The site considered here, on the VapC9 PIN-like domain-containing protein of a Nitrososphaeria archaeon, poses a mixed chemical problem. Acidic and basic side chains lie beside a greasy methionine and loops with accessible backbone, so a binder has to accommodate charge, nonpolar surface and hydrogen-bonding groups together. The binder is a nanobody (VHH). All structures and outcomes below are computed predictions, and none is an experimental measurement.

Target sequence: MEALLDTSFLMLIAEVGRDIISIIEDRLNDRLEPVVIKSVIDELVEISRRGGKRALIAKTALKVASSMKRIDSGIDVSTDEQLVRLSREMGVIVITSDFEMSRRLRESGCRYIYVNKRGEVYLNL

Starting nanobody: QVQLQESGGGLVQPGGSLRLSCAASGSISSFYIIGWYRQPPGKQREWVATINPRGTTYYADSVKGRFAISRDNAKNTVYLQMNDLKPEDTAVYYCNALSKGSRSWGQGTQVTVSS

Backbone model:
């Protein structure tokens, strides 16, 4: 199944070094096909320029994302809004580790997966 | 970049029906999504309906049960059947397609629901 990954989740994957995608696949009993939008890549690039530990994590996240399917939403709005609109239009899930984003997805009627900083997976499908 | 051309808009009374068509200049089977947006007077453009390459359909809550999207891959055309039309459905309707590198928009067709 295809899944849109946000910046927070890519940062989480890059930071913790665990194969969180495999953990999600086991919970779903299905394979994930990660999709990353240009706006998320642009956010990671901005973070990578700031220096410090977060910048190093963002550089790793960019490397992880480099093997993933990439699309451009074609909509000039915030990254969070692009993900909400694409999720509805494409009928695809969003994976996030940002709790506020998970609330926005829920309020927007999107199917999503929330992963907290400890790697615990919460399904709202 | 694919060119999209809408047709089928017009004036209709409340409770009436219209069928919109969107003709694409290229194969629609290669798009991630193709579908319809609308822009009501003085409002932002809003999503209406989409159809994917496998024929799965998705609808905004405001049109679910009244509108039906379909596709004819041989004709490279997507249709929007609009039934039980209401004054709040008045808008310019845009065909929209998403491919790998870009989103394409049609020029729009006016739908007016008024007595």
């Amino acid at each position: 199944m295809e899944a849109l990954l946000d910046t927070s989740f890519l940062m989480l994957i890059a930071e913790v070094g665990r194969d969180i995608i495999s953990i999600i696949e086991d919970r779903l009993n299905d394979r994930l096909e990660p999709v990353v939008i240009k706006s998320v890549i642009d956010e990671l690039v901005e973070i990578s320029r700031r220096g410090g530990k977060r910048a190093l994590i963002a550089k790793t996240a960019l490397k992880v994302a480099s093997s993933m399917k990439r699309i451009d939403s074609g909509i000039d709005v915030s990254t969070d809004e692009q993900l909400v609109r694409l999720s509805r239009e494409m009928g695809v899930i969003v994976i996030t580790s940002d709790f506020e984003m998970s609330r926005r997805l829920r309020e927007s009627g999107c199917r999503y997966i929330y992963v907290n900083k400890r790697g615990e997976v919460y399904l709202n499908l | 970049q694919v060119q999209l051309q809408e047709s089928g808009g017009g004036l209709v009374q409340p409770g009436g029906s219209l069928r919109l068509s969107c003709a694409a200049s290229g194969s629609i089977s290669s798009f991630y999504i193709i579908g319809w947006y609308r822009q009501p007077p003085g409002k932002q453009r809003e999503w209406v309906a989409t159809i994917n390459p496998r024929g799965t359909t998705y609808y905004a809550d405001s049109v679910k049960g009244r509108f039906a999207i379909s596709r004819d891959n041989a004709k490279n055309t997507v249709y929007l059947q609009m039934n039980d039309l209401k004054p709040e459905d008045t808008a310019v309707y845009y065909c929209n397609a998403l491919s790998k590198g870009s989103r394409s928009w049609g020029q729009g067709t006016q739908v007016t629901v008024s007595s």

Residues are numbered sequentially along each chain, without an antibody numbering scheme. In the starting model, all three binding loops (CDR1, CDR2 and CDR3) reach the target. The nanobody's framework joins in: Tyr37 hydrogen-bonds to target Glu89, and Trp47 lies against target Arg88 and Glu89. Each mutant is made from the best design so far and compared with it.

## Arg103Glu

Binder Arg103, in CDR3, forms a salt bridge with target Glu89, hydrogen-bonds to the backbone of target Ser73, and rests on the adjoining Gly74 and Ile75. Does Arg103Glu improve or worsen binding?

Prediction: It worsens binding greatly. The model finds no reliable placement for the nanobody. Reversing the charge probably turns attraction to target Glu89 into repulsion. The starting design stays.

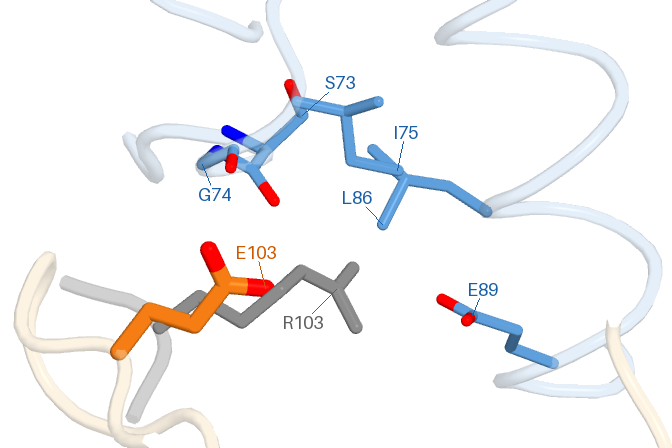
Arg103Glu is laid onto the earlier pose, with the old side chain gray, the new one orange, and target residues, including Ser73 and Glu89, blue. Only one of the repeated predictions is pictured each time, with dashes for its possible hydrogen bonds; the text counts only contacts that most of the models share.

## Arg103Ser

Serine puts a small, neutral side chain in place of the arginine that reaches target Ser73 and Glu89. Does Arg103Ser impair binding?

Prediction: Yes, severely, and the edit is dropped. No dependable complex emerges. Since serine brings no negative charge, losing the arginine's reach and positive charge seems damaging enough even without repulsion.

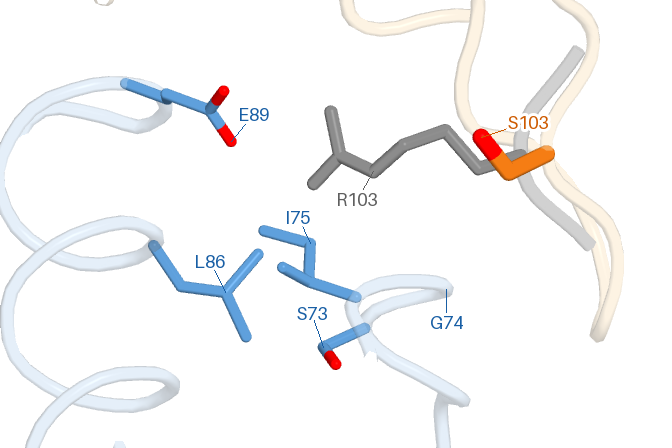
Arg103Ser is overlaid on the earlier pose beside target Ser73, Gly74, Ile75 and Glu89.

## Leu98Glu

Binder Leu98, in CDR3, only grazes target Ile71, Asp72, Ser73 and Leu86. What is the likely effect of Leu98Glu?

Prediction: Likely a large loss in binding, so leucine stays. The nanobody's position becomes uncertain. A carboxylate may be costly near target Asp72 and Glu89, however light the original contact.

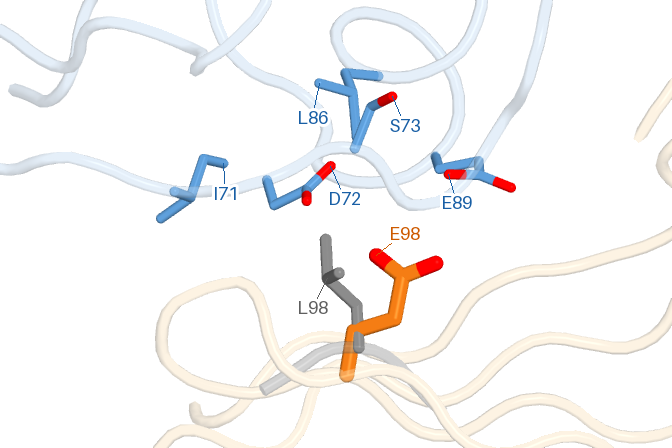
Leu98Glu is placed on the earlier pose among target Ile71, Asp72, Ser73, Leu86 and Glu89.

## Arg54Lys

Binder Arg54, in CDR2, has no lasting contact with the target. Does the Arg54Lys mutant represent an improvement in binding?

Prediction: Yes, an improvement, and it becomes the best design so far. Lysine keeps the positive charge and likewise makes no consistent contact, so the contacts do not explain the gain.

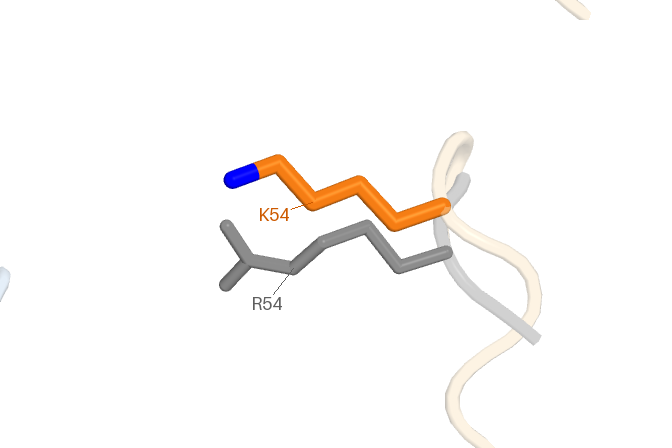
Arg54Lys is shown with no target residue near enough to draw.

## Ile34Leu

Binder Ile34, in CDR1, does not engage the target consistently. Does Ile34Leu reduce the nanobody's affinity?

Prediction: No, affinity seems steady. Leucine makes no regular contact either, and exchanging nonpolar side chains of equal size probably disturbs little. The edit is not carried forward.

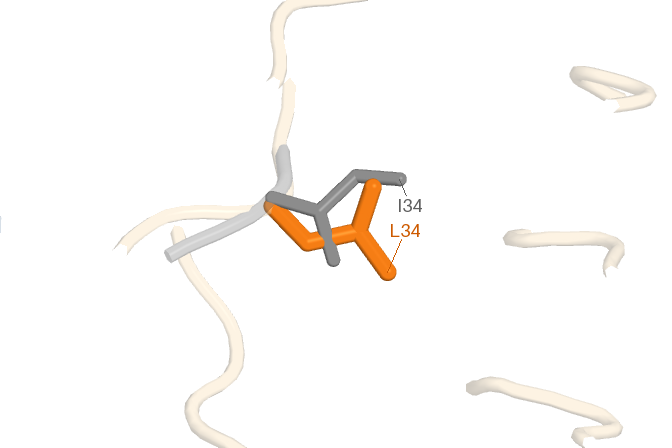
Ile34Leu appears without target residues, as none lies close by.

## Tyr32Arg, Asn52Asp and Tyr58Asn

Binder Tyr32, in CDR1, leans on target Lys69 and Ile71. In CDR2, Asn52 has no persistent target contact, while Tyr58 covers target Met90 and Gly91. Do Tyr32Arg, Asn52Asp and Tyr58Asn together improve or worsen binding?

Prediction: They improve it, and all three are carried forward. Binder Arg32 forms a salt bridge with target Glu2 and lies against target Met90, although it also approaches the like charge of target Lys69. Binder Asn58 hydrogen-bonds to the backbone of target Glu89, and binder Asp52 finds no regular partner. The new salt bridge is a plausible contributor, but this mutant cannot separate the edits.

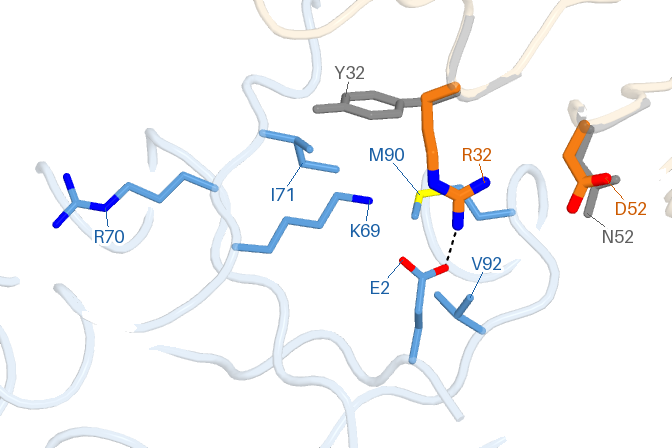
Tyr32Arg and Asn52Asp are shown with target residues including Glu2, Lys69, Ile71 and Met90.

## Asn58Tyr

Binder Asn58 now hydrogen-bonds to the backbone of target Glu89. Does Asn58Tyr, a return to the starting residue, impair binding?

Prediction: No, binding is left about the same. The ring again covers target Met90 and Gly91, and binder Asp61 gains a salt bridge with target Arg88. These contacts may offset the lost hydrogen bond. The result suggests that the preceding gain comes from Tyr32Arg, Asn52Asp or both. The best design so far keeps Asn58.

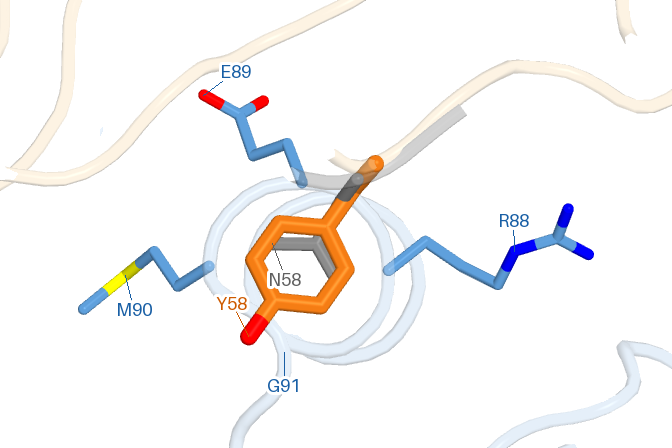
Asn58Tyr is shown beside target Arg88, Glu89, Met90 and Gly91.

## Arg103Ser in a new background

Binder Arg103 still links target Glu89 with the target loop from Ser73 to Ile75. What is the likely effect of Arg103Ser now that binder Arg32 supplies another salt bridge?

Prediction: Likely a large loss again, and the edit is discarded. The model cannot place the nanobody with confidence. The salt bridge to target Glu2 apparently cannot stand in for the contacts of binder Arg103.

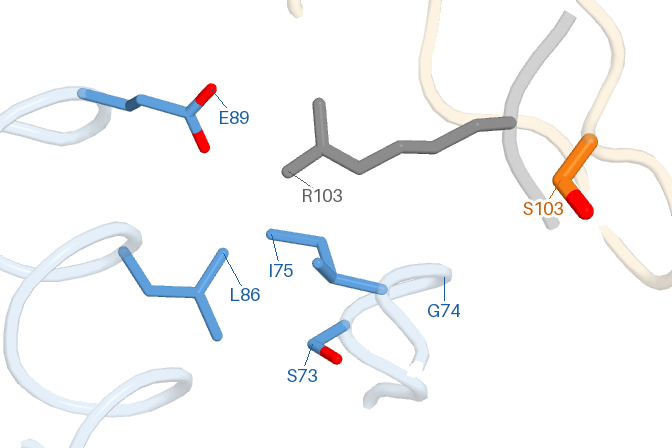
Arg103Ser is superimposed on the earlier pose near target Ser73, Ile75, Leu86 and Glu89.

## Arg32Tyr and Arg103Asp

Binder Arg32 pairs with target Glu2, and binder Arg103 with target Glu89. Does the mutant carrying Arg32Tyr and Arg103Asp represent an improvement?

Prediction: No, a major regression, with no trustworthy bound arrangement. Neither edit is kept. Neither new residue can form a salt bridge with a glutamate, and aspartate may repel target Glu89. The earlier edits at binder position 103 suggest that Arg103Asp could be enough, although it is not tested alone.

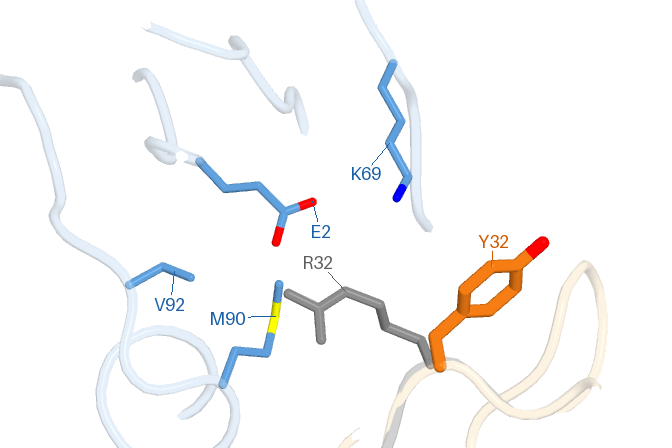
Arg32Tyr is laid onto the earlier pose with target Glu2, Lys69, Met90 and Val92.

## Arg32Tyr, Ile33Tyr and Asn58Tyr

In the binder's CDR1, Arg32 reaches target Glu2 and Ile33 sits against target Glu89 and Met90. Binder Asn58 bonds to the backbone of that same Glu89. Does combining Arg32Tyr, Ile33Tyr and Asn58Tyr reduce affinity?

Prediction: Yes, affinity seems to fall sharply, and the mutant is set aside. Its binding geometry is unresolved. Asn58Tyr alone looks neutral, so suspicion falls on the lost salt bridge, on crowding by a ring at binder position 33, or on both.

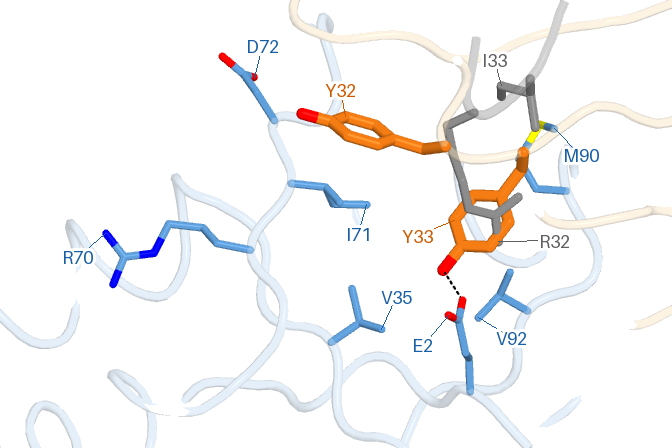
Arg32Tyr and Ile33Tyr appear with target residues including Glu2, Val35, Ile71 and Met90.

## Asn58Trp, Leu98His and Arg103Tyr

Binder Asn58 and Arg103 both engage target Glu89, while binder Leu98 brushes target Asp72, Ser73 and Leu86. Do Asn58Trp, Leu98His and Arg103Tyr improve or worsen binding?

Prediction: They worsen it greatly, and none is retained. No convincing complex forms in the model. Losing the arginine could account for this, though the new rings may also fit poorly.

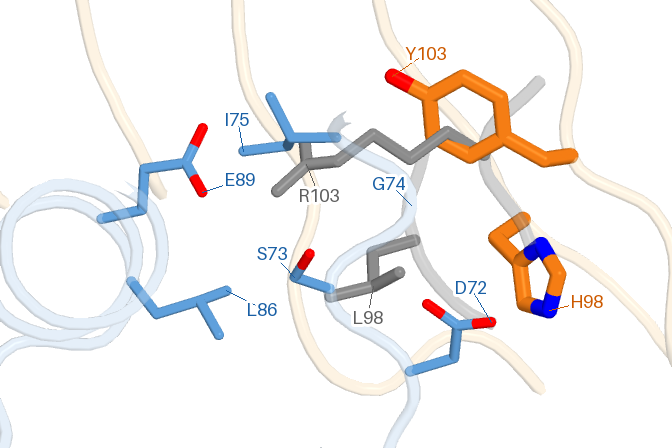
Arg103Tyr and Leu98His are overlaid on the earlier pose near target Asp72, Ser73, Leu86 and Glu89.

## Arg32Met, Asn58Ile and Gly101His

Binder Arg32 and Asn58 make polar contacts with target Glu2 and Glu89, respectively, and Gly101 in CDR3 just reaches target Asp72. Do Arg32Met, Asn58Ile and Gly101His impair binding?

Prediction: Yes, binding is badly impaired, and the best design so far stands. The model settles on no clear pose. Methionine and isoleucine cannot reproduce those polar contacts, and replacing glycine may restrict the loop's shape. The share of each edit is unknown.

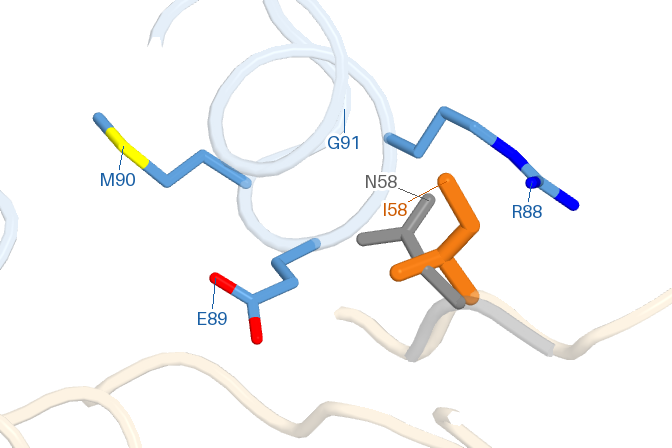
Asn58Ile is placed on the earlier pose beside target Arg88, Glu89, Met90 and Gly91.

## Thr50Ala

Binder Thr50, in CDR2, presses against target Glu89 and hydrogen-bonds to its backbone. What is the likely effect of Thr50Ala?

Prediction: Likely a loss in binding, so threonine stays. Alanine still touches target Glu89, but the hydrogen bond is gone. It lacks both the hydroxyl and a methyl group of threonine, so the cost may reflect the missing bond, a looser fit or both.

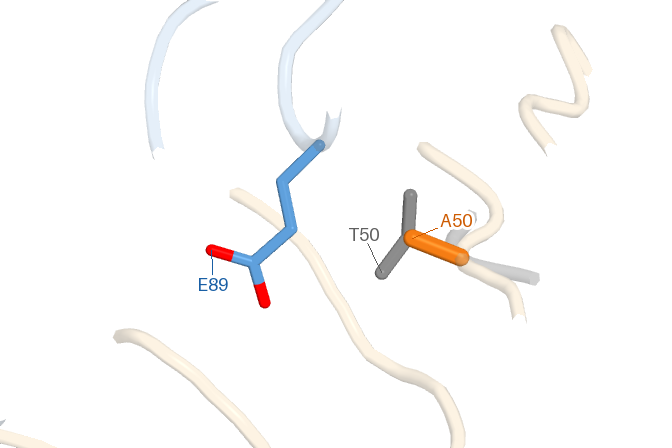
Thr50Ala is shown next to target Glu89.

## Phe31Ile and Asn58Tyr

Binder Phe31, in CDR1, has no stable target contact, and binder Asn58 bonds to the backbone of target Glu89. Does the mutant with Phe31Ile and Asn58Tyr represent an improvement?

Prediction: Yes, an improvement, and both edits are carried forward. Binder Tyr58 lies on target Met90 and Gly91 and now also hydrogen-bonds to the backbone of that methionine. Binder Thr50 loses its hydrogen bond to target Glu89, so that bond appears dispensable here.

Because Asn58Tyr alone looks neutral in the same background, Phe31Ile seems to matter, by itself or together with the tyrosine. Binder Ile31 makes no consistent target contact, so its influence is probably indirect.

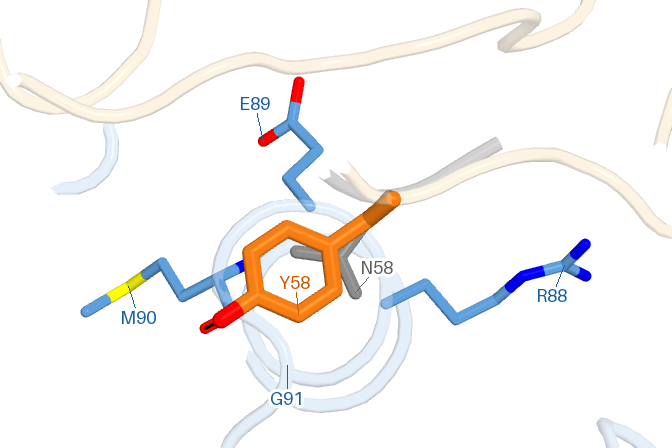
Asn58Tyr is drawn with target Arg88, Glu89, Met90 and Gly91.

## Arg103Gln

Binder Arg103 retains its salt bridge to target Glu89 and its hydrogen bond to the backbone of target Ser73. Glutamine is a fairly long, neutral hydrogen-bond donor. Does Arg103Gln reduce affinity?

Prediction: Yes, affinity seems to decrease steeply, and arginine stays. No bound position is well supported. Polarity alone appears insufficient at a position that probably needs arginine's charge and length together.

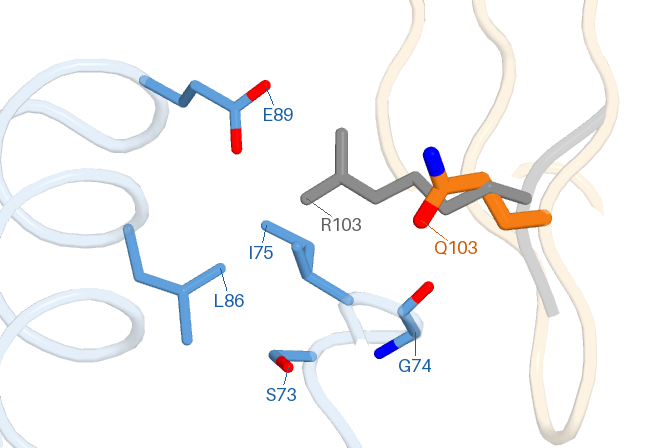
Arg103Gln is superimposed on the earlier pose with target Ser73, Gly74, Ile75 and Glu89.

## Tyr58Leu and Leu98Thr

Binder Tyr58 covers target Met90 and Gly91 and bonds to the backbone there, while binder Leu98 now rests against target Ser73. Do Tyr58Leu and Leu98Thr improve or worsen binding?

Prediction: They worsen it greatly, and neither is kept. The nanobody adopts a different pose, in which its Leu58 meets target Val35, Lys69, Ile71 and Met90, and its Thr98 skims target Gly74 and Ile75. The smaller side chains may fail to hold the earlier orientation, but neither edit can be singled out.

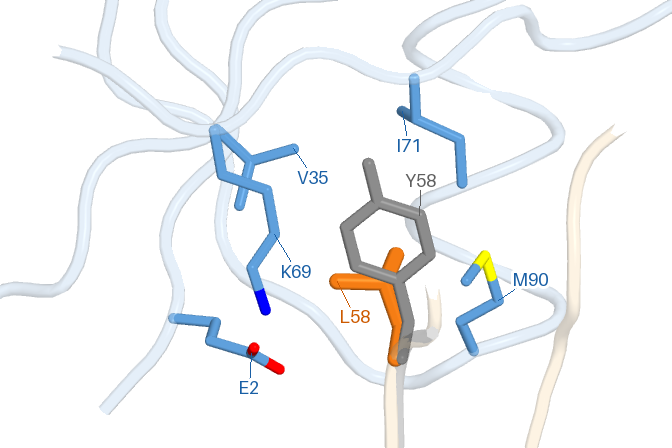
Tyr58Leu is shown with the old binder laid onto the new pose, near target Val35, Lys69, Ile71 and Met90.

## Ile33Thr

Binder Ile33 sits against target Glu89 and Met90. Threonine branches at the same carbon but is smaller and more polar. Does Ile33Thr impair binding?

Prediction: Yes, severely, and the edit is dropped. The model offers no reliable complex. Isoleucine's nonpolar bulk probably fits the methionine and the carbon stem of the glutamate in a way that threonine cannot.

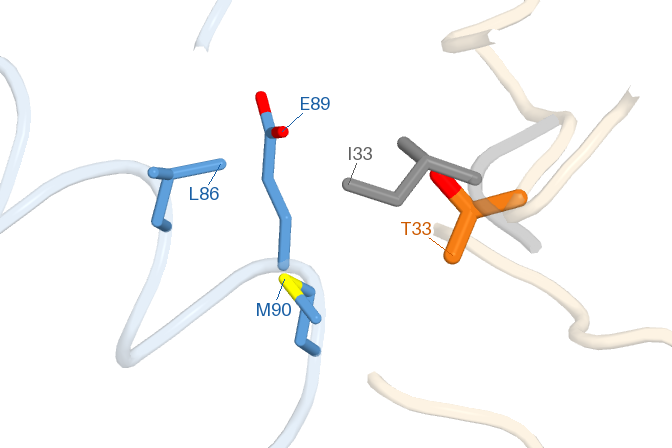
Ile33Thr is shown beside target Leu86, Glu89 and Met90.

## The resulting design

The best design overall comes from the mutant with Phe31Ile and Asn58Tyr. It differs from the start by Phe31Ile, Tyr32Arg, Asn52Asp and Arg54Lys, with binder position 58 back at tyrosine. It is predicted to bind far better than the starting nanobody, and its interface is modelled with confidence.

Final nanobody: QVQLQESGGGLVQPGGSLRLSCAASGSISSIRIIGWYRQPPGKQREWVATIDPKGTTYYADSVKGRFAISRDNAKNTVYLQMNDLKPEDTAVYYCNALSKGSRSWGQGTQVTVSS

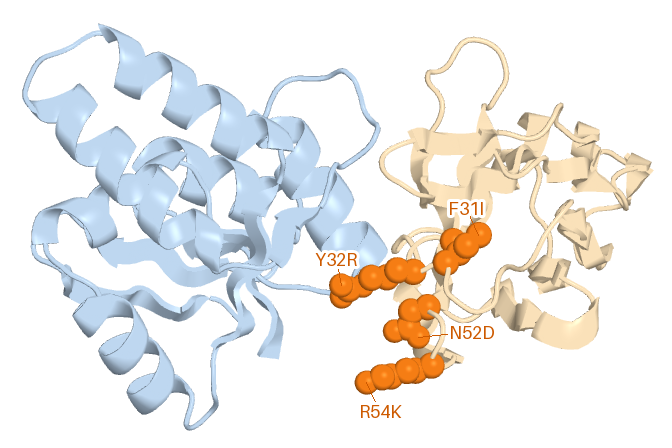
The whole final complex shows the target in pale blue and the binder in pale orange, with side chains that differ from the start as orange spheres.

## What this target wants from a binder

The predictions favor a binder that surrounds target Glu89 and Met90. The clearest preference is for arginine at binder position 103, which joins target Glu89 to the target loop at Ser73. They also favor a branched, nonpolar isoleucine at binder position 33, and threonine over alanine at 50. Framework Tyr37 and Trp47 complete the contacts around target Glu89, although no mutant tests them.

Around that center, the favored binder has Arg32 reaching target Glu2 and a nonpolar Leu98 beside target Ser73. The evidence for Arg32 comes only from combined edits. Binder position 58 accepts asparagine or tyrosine, both able to hydrogen-bond to the target backbone, while the other residues tried there occur only in combinations predicted to bind far worse. Positions without lasting target contact, such as binder 31 and 54, can also affect predicted binding.

The predictions argue against replacing binder Arg103, placing an acid at binder position 98 or 103, or trimming the binder side chains at 33 and 50.